# Designing a nanobody against an Mth938-like domain

The binder covers a patch of an Mth938-like domain-containing protein from Sphingomonadales where a helix lies beside strands, with hydrophobic side chains bordered by charged ones.

Target sequence: MRPSPSRIEGRTADGWVVAGRLYRPALLLTQAFAGTLPRLDFAALESVQLPELEGVELLLLGTGDTLRRPPMAFTEALRPRGWRVEPMDSASAARTFNVLAAEERLVGALIL

Starting nanobody: EVQLVESGGGLVQAGGSLRLSCVASGITVSDAALAWYRQPPGNERDWVATIVYRIIRYADSVKGRFTVSRDNAKNTLYLQMNSLEPEDTATYYCWDHFTKIWGQGTLVTVSS

Backbone model:
């Protein structure tokens, strides 16, 4: 049985609200997983090792208040998993995740 | 208030092409999460495609034959349908994820 996808309900000064719980940035979210990577900022993307999660074909990357292109190393490290990366500002990533998760089962989000 | 008005439906022979339009008012197409659905005669509505920000997703049955696009100056969403099959016969609806508003639909009939 697959759990229902969590919704990102909003952002506060302290983090993101998902299903009534507060997650300090960075938020890592899939249809079956919600967690935080507390030392991950944009600069750390070059060397981050994300947990292996099932059910991701597309990773939405929320890069903060504005769109910033991630380091090539980040995108290349995820390619062997079959994860495509779509960067956008963090508010857009949250809204896009909610729409796609409601219609698709193969999306994840990493939101700074 | 928000309205979505579809047009471009008609009678077309199998193998043909048709472009549907969905003109929006009360929302901005470039900021919206919009979808195409279709309802074959005597059947339930089936999802066809979704566009949200830069992400476009298609149902497997139309992938490679149908293309979604926007014209922001005309506030219009398009569905280009190529290689049409009789099974594509349906009333096609535009839908907005955020406002939950449906258009009135446009009928496409594909003859063999």
């Amino acid at each position: 049985m697959r759990p229902s996808p969590s919704r990102i309900e909003g952002r506060t000064a302290d983090g993101w609200v998902v299903a009534g719980r507060l997650y300090r940035p960075a938020l890592l979210l899939t249809q079956a997983f919600a967690g935080t990577l507390p030392r991950l900022d944009f600069a750390a993307l070059e060397s981050v090792q994300l947990p292996e999660l099932e059910g991701v074909e597309l990773l939405l990357l929320g890069t903060g208040d504005t769109l910033r292109r991630p380091p090539m190393a980040f995108t290349e490290a995820l390619r062997p998993r079959g994860w495509r990366v779509e960067p956008m500002d963090s508010a857009s990533a949250a809204r896009t995740f909610n729409v796609l998760a409601a219609e698709e089962r193969l999306v994840g989000a990493l939101i700074l | 208030e928000v309205q979505l008005v579809e047009s471009g439906g008609g009678l077309v022979q199998a193998g043909g092409s048709l472009r549907l339009s969905c003109v929006a008012s009360g929302i901005t197409v470039s900021d919206a999460a919009l979808a195409w659905y279709r309802q074959p005669p005597g059947n339930e509505r089936d999802w066809v495609a979704t566009i949200v920000y830069r992400i476009i997703r298609y149902a497997d049955s139309v992938k490679g034959r149908f293309t979604v696009s926007r014209d922001n100056a005309k506030n219009t969403l398009y569905l280009q349908m190529n290689s049409l099959e009789p099974e594509d016969t349906a009333t096609y609806y535009c839908w907005d994820h955020f406002t939950k508003i449906w258009g009135q639909g446009t009928l496409v009939t594909v003859s063999s």

Every structure is computed, and each substitution's effect is inferred from those predictions rather than measured. Numbering is sequential along each chain, not by antibody convention. Each variant is built on and compared with the reference, the best design so far.

## Tyr53 to Asn

The binder's Tyr53, in CDR2, grazes target Ser92 and Thr96. With Asn here, is the variant predicted to be a stronger binder or a weaker one?

A much stronger one, and it becomes the reference. Asn53 only brushes target Met88, Ser92 and Thr96, but framework Tyr37 and Trp47 now pack against target Glu103, which loses some contact with binder Thr50 and His97. The smaller side chain may let the nanobody settle differently.

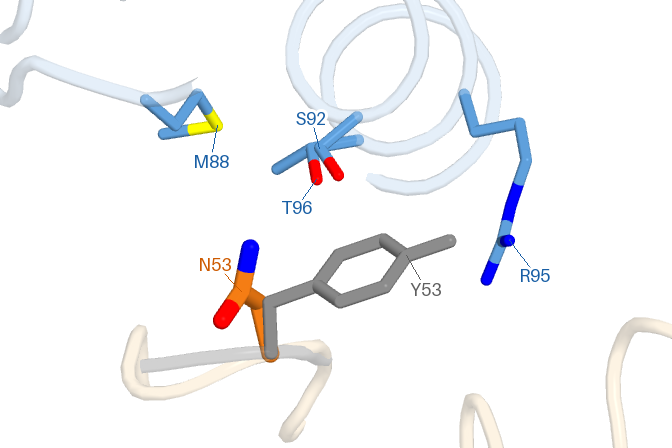
Tyr53 to Asn near target Met88, Ser92 and Thr96, with the old side chain gray, the new one orange and target residues blue. Only one of the repeated predictions is pictured each time, with dashes for its possible hydrogen bonds; some don't hold up in repeat predictions, and the text doesn't count them.

## Ile55 to Val

CDR2's Ile55 rests against target Leu58 and Glu86. How would Val change predicted engagement?

It weakens it greatly. Val55 meets target Thr96 instead, and the framework loses its hold on target Glu103. One carbon shorter, Val may not reach the strands.

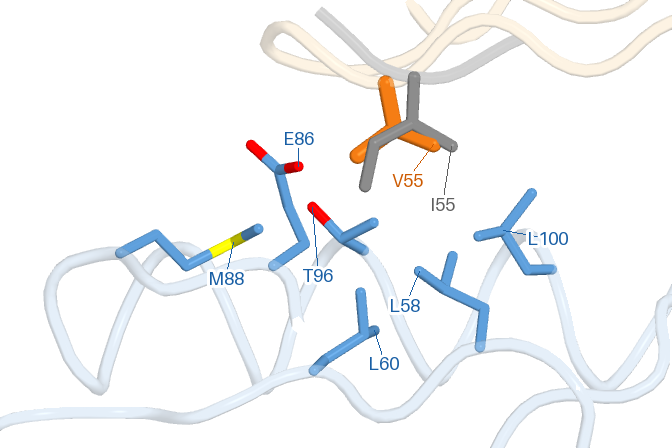
Ile55 to Val amid target Leu58, Glu86 and Thr96.

## Ile55 to Met

Does replacing Ile55, on target Leu58 and Glu86, with Met leave predicted binding intact?

No, it impairs it severely, and no reliable pose emerges. Met is hydrophobic too, but longer and unbranched, so shape probably matters here.

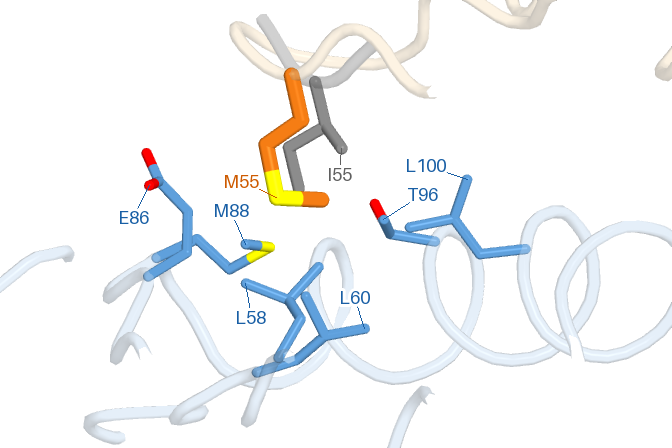
Ile55 to Met near target Leu58 and Glu86.

## Asn53 to Tyr, Arg57 to Ser

Binder Asn53 skims target Met88, Ser92 and Thr96. CDR2's Arg57, though near the like-charged target Arg84, forms salt bridges with target Glu57 and Glu104 and lies against Leu58 and Leu100. Are Tyr53 and Ser57 together predicted to be deleterious?

Yes. Tyr53 packs against target Met88 and Ser92, while Ser57 merely grazes Leu100 and Arg105. The lost salt bridges are a plausible cause, though the substitutions are not separated here.

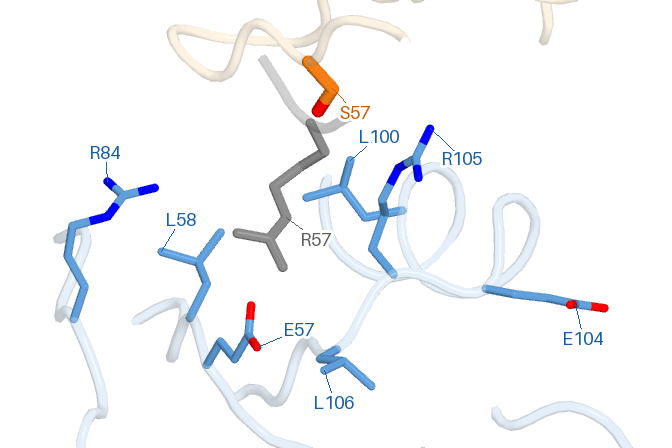
Arg57 to Ser near target Glu57, Leu100, Glu104 and Arg105.

## Ile55 to Phe, Arg57 to Ser, Phe98 to Tyr

Binder Ile55 contacts target Leu58, Arg57 bridges the two glutamates, and CDR3's Phe98 leans on target Val99. Assume they become Phe, Ser and Tyr. Is binding predicted to drop?

Yes, steeply, with no dependable pose. Crowding at 55 may compound the loss of charge at 57, but neither is isolated.

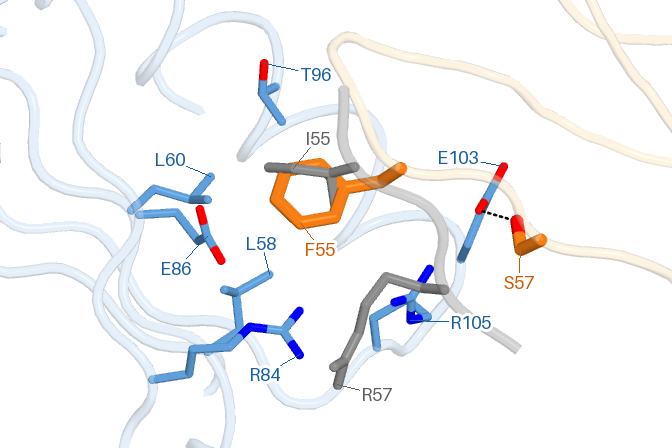
Ile55 to Phe and Arg57 to Ser near target Leu58, Arg84 and Glu86.

## Arg57 to Lys

Binder Arg57 pairs with target Glu57 and Glu104. Is the Lys variant predicted to be stronger or weaker?

Far weaker. Lys57 makes neither salt bridge, yet remains near target Arg84. Charge alone seems insufficient: arginine's longer reach and broad guanidinium group probably let it engage both carboxylates.

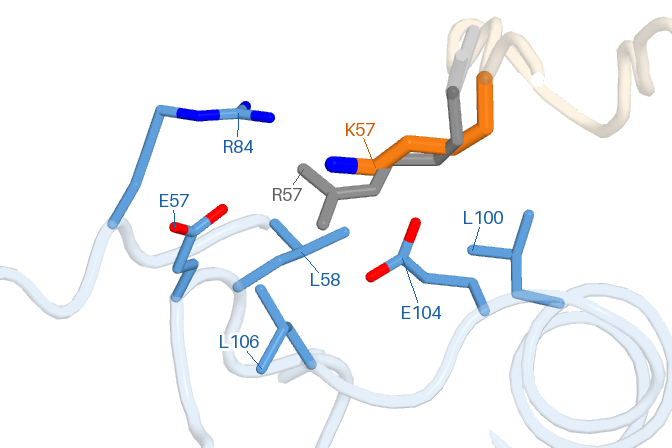
Arg57 to Lys near target Glu57, Arg84 and Glu104.

## Ile55 to Val, Arg57 to Asn, Phe98 to Leu

These binder positions touch target Leu58, the glutamate pair and Val99, respectively. How would Val55, Asn57 and Leu98 change predicted engagement?

They weaken it sharply, leaving the pose uncertain. Val55 is already costly alone, so this says little about the other two.

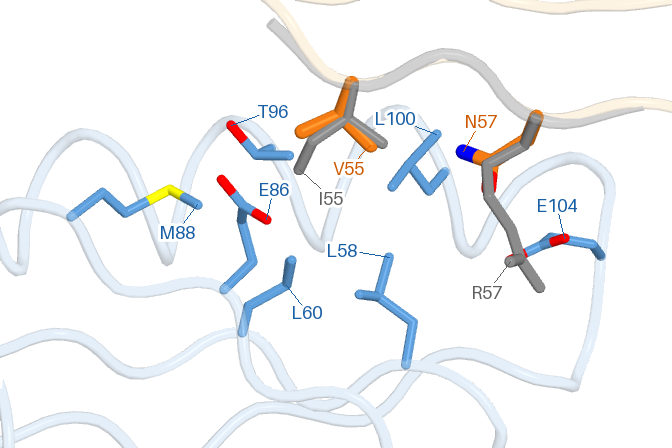
Arg57 to Asn and Ile55 to Val, laid onto the reference pose, near target Leu58, Glu86 and Glu104.

## Arg57 to Ala

Besides its salt bridges, binder Arg57 packs against target Leu58 and Leu100. Does Ala leave predicted binding intact?

No, it impairs it badly, and the binder cannot be confidently placed. A methyl group presumably replaces neither the ion pairs nor the packing.

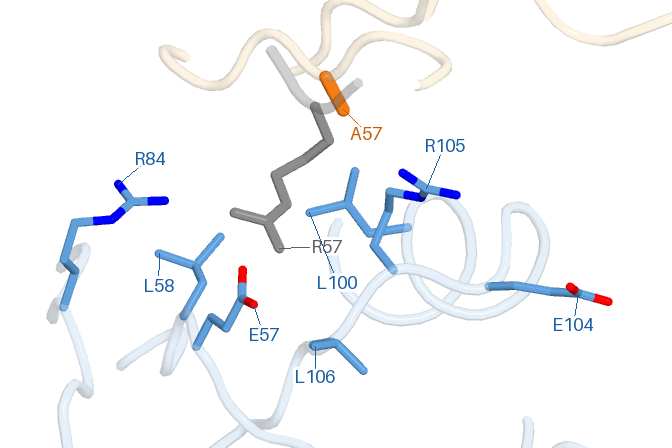
Arg57 to Ala near target Glu57, Leu58, Leu100 and Glu104.

## Arg57 to Asn

Is replacing binder Arg57, the partner of target Glu57 and Glu104, with polar Asn predicted to be deleterious?

Yes, strongly, and no trustworthy pose results. Asn can donate hydrogen bonds, but is uncharged and probably too short to span the glutamates.

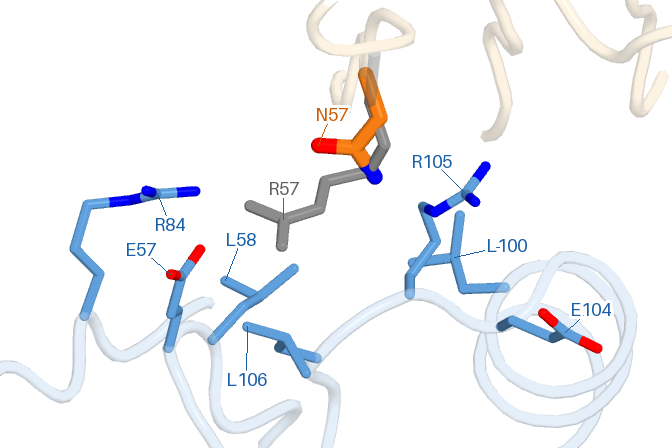
Arg57 to Asn near target Glu57 and Glu104.

## Arg57 to Ser

Assume binder Arg57, between those same glutamates, becomes Ser with nothing else changed. Is binding predicted to drop?

Yes, though less than with Ala or Asn, a difference the contacts do not explain. Ser57 brushes target Leu100 and Arg105, and target Glu103 trades the framework for binder Thr50. Losing the salt bridges apparently shifts the wider interface.

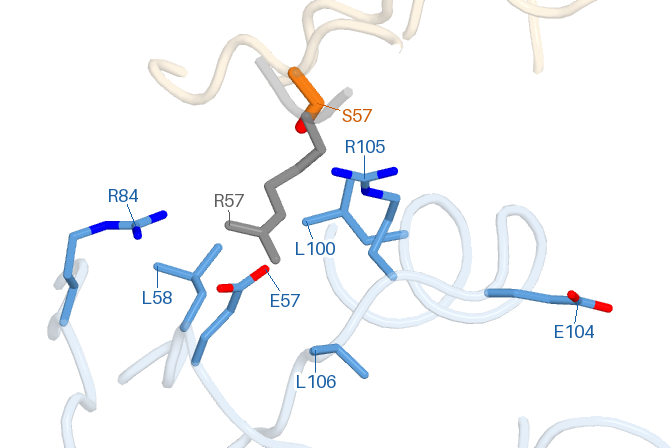
Arg57 to Ser near target Leu100, Glu104 and Arg105.

## Ile56 to Glu, Phe98 to Tyr

CDR2's Ile56 has no consistent target contact, and binder Phe98 sits on target Val99. With Glu56 and Tyr98, is the variant predicted to be stronger or weaker?

Stronger, and both substitutions enter the reference. Glu56 finds no steady partner and Tyr98 stays on Val99, while binder Trp47, Thr50 and His97 gain hydrogen bonds to target Glu103. Better pairing of that carboxylate may explain the gain, but neither substitution can be credited alone.

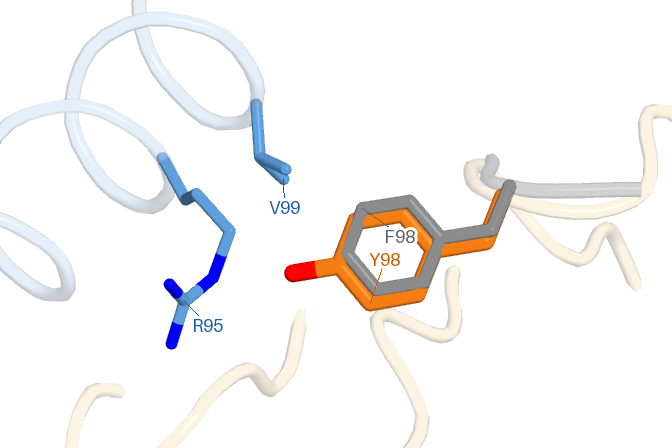
Phe98 to Tyr near target Arg95 and Val99.

## Ala35 to Tyr, Ile55 to Arg, Arg57 to Lys

Binder Ala35 grazes target Glu103, Ile55 contacts Leu58, Glu86 and Leu100, and Arg57 holds its salt bridges. How would Tyr35, Arg55 and Lys57 change predicted engagement?

They weaken it greatly, and no convincing pose remains. Lys57 was harmful alone; added bulk near Glu103 and charge among the leucines may also contribute.

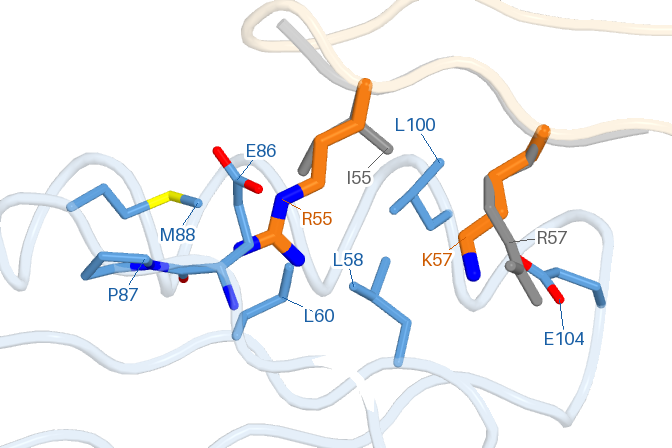
Arg57 to Lys and Ile55 to Arg, laid onto the reference pose, near target Leu58, Glu86, Leu100 and Glu104.

## Arg54 to Thr, Arg57 to Lys, Trp95 to Arg

Binder Arg54 and Trp95 lack steady target contacts, whereas Arg57 bridges the glutamates. Do Thr54, Lys57 and Arg95 leave predicted binding intact?

No, they impair it severely, and the pose is unresolved. Lys57 could account for this, so the other two remain unjudged.

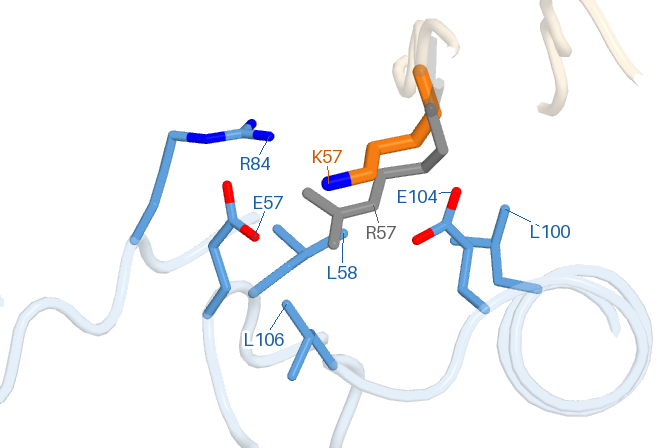
Arg57 to Lys near target Glu57 and Glu104.

## Ser30 to Gly, Ala32 to Ser, Asn53 to Glu

CDR1's Ser30 and Ala32 make no lasting target contact, while binder Asn53 now hydrogen-bonds to target Thr96. Are Gly30, Ser32 and Glu53 together predicted to be deleterious?

No, they are advantageous, and all three join the reference. Glu53 only skims target Met88, Ser92 and Thr96, the CDR1 pair still makes no steady contact, and binder Val52 gains packing against Thr96. These small changes do not clearly explain the improvement or single out a substitution.

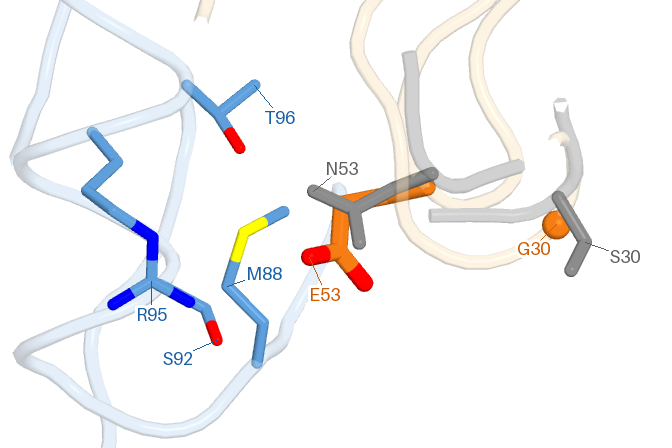
Asn53 to Glu and Ser30 to Gly, with target Met88, Ser92, Arg95 and Thr96.

## Arg57 to Gly

Binder Arg57 still pairs with target Glu57 and Glu104 and touches Leu100. Assume it becomes Gly. Is binding predicted to drop?

Yes. Gly57 scarcely reaches target Arg105. Binder Glu53 and Tyr98 gain packing on target Met88 and Arg95, but this apparently cannot offset the missing salt bridges and lost framework contacts.

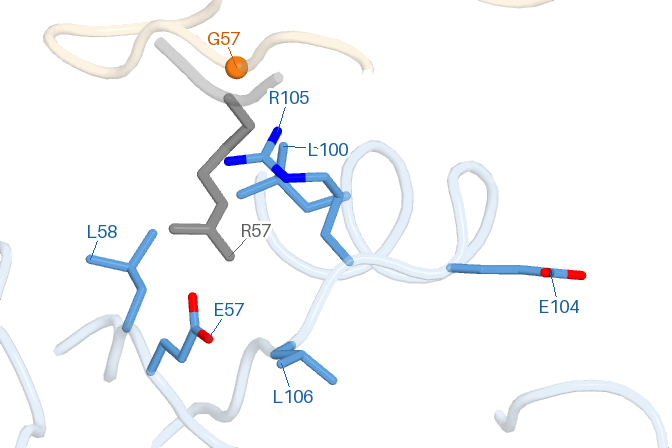
Arg57 to Gly near target Glu57, Glu104 and Arg105.

## Arg57 to Met, Tyr98 to Ser

Binder Arg57 bridges the glutamates, and Tyr98 lightly touches target Arg95 and Val99. With Met57 and Ser98, is the variant predicted to be stronger or weaker?

Far weaker. Met57 packs against target Glu57, Leu58, Leu100 and Arg105 but cannot form salt bridges. Ser98 has no steady contact, and the framework's hydrogen bonds to target Glu103 disappear. Packing seems a poor replacement for charge pairing, though Ser98 may share the blame.

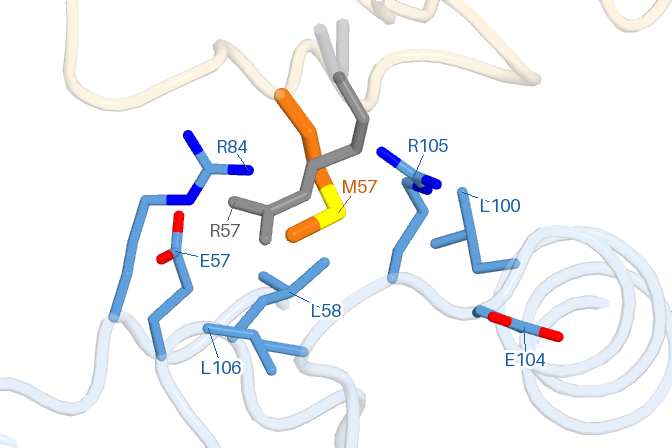
Arg57 to Met near target Glu57, Leu58, Leu100 and Arg105.

## What this target wants

The best design carries Gly30, Ser32, Glu53, Glu56 and Tyr98. It has a confidently modelled interface and is predicted to bind far better than the start.

Final nanobody: EVQLVESGGGLVQAGGSLRLSCVASGITVGDSALAWYRQPPGNERDWVATIVERIERYADSVKGRFTVSRDNAKNTLYLQMNSLEPEDTATYYCWDHYTKIWGQGTLVTVSS

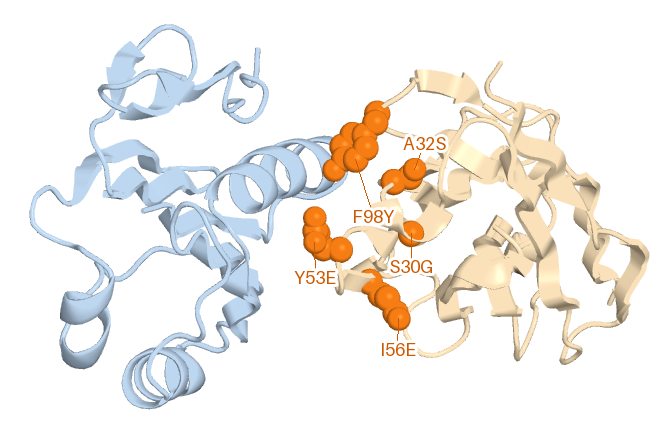
The final complex, with the target pale blue, the binder pale orange and side chains that differ from the start as orange spheres.

The predictions favor Arg at binder position 57, bridging target Glu57 and Glu104, and Ile at 55, fitted against target Leu58, Glu86 and Leu100. They favor hydrogen-bonding side chains around target Glu103, supplied by binder Tyr37, Trp47, Thr50 and His97. Compact binder residues Ala33 and Val52 cover the target helix at Val99, Thr96 and Leu100.

At binder position 53, the predictions prefer Asn to Tyr, and Glu is accommodated in combination. They argue against replacing Arg57, even with Lys, and against shortening or reshaping Ile55.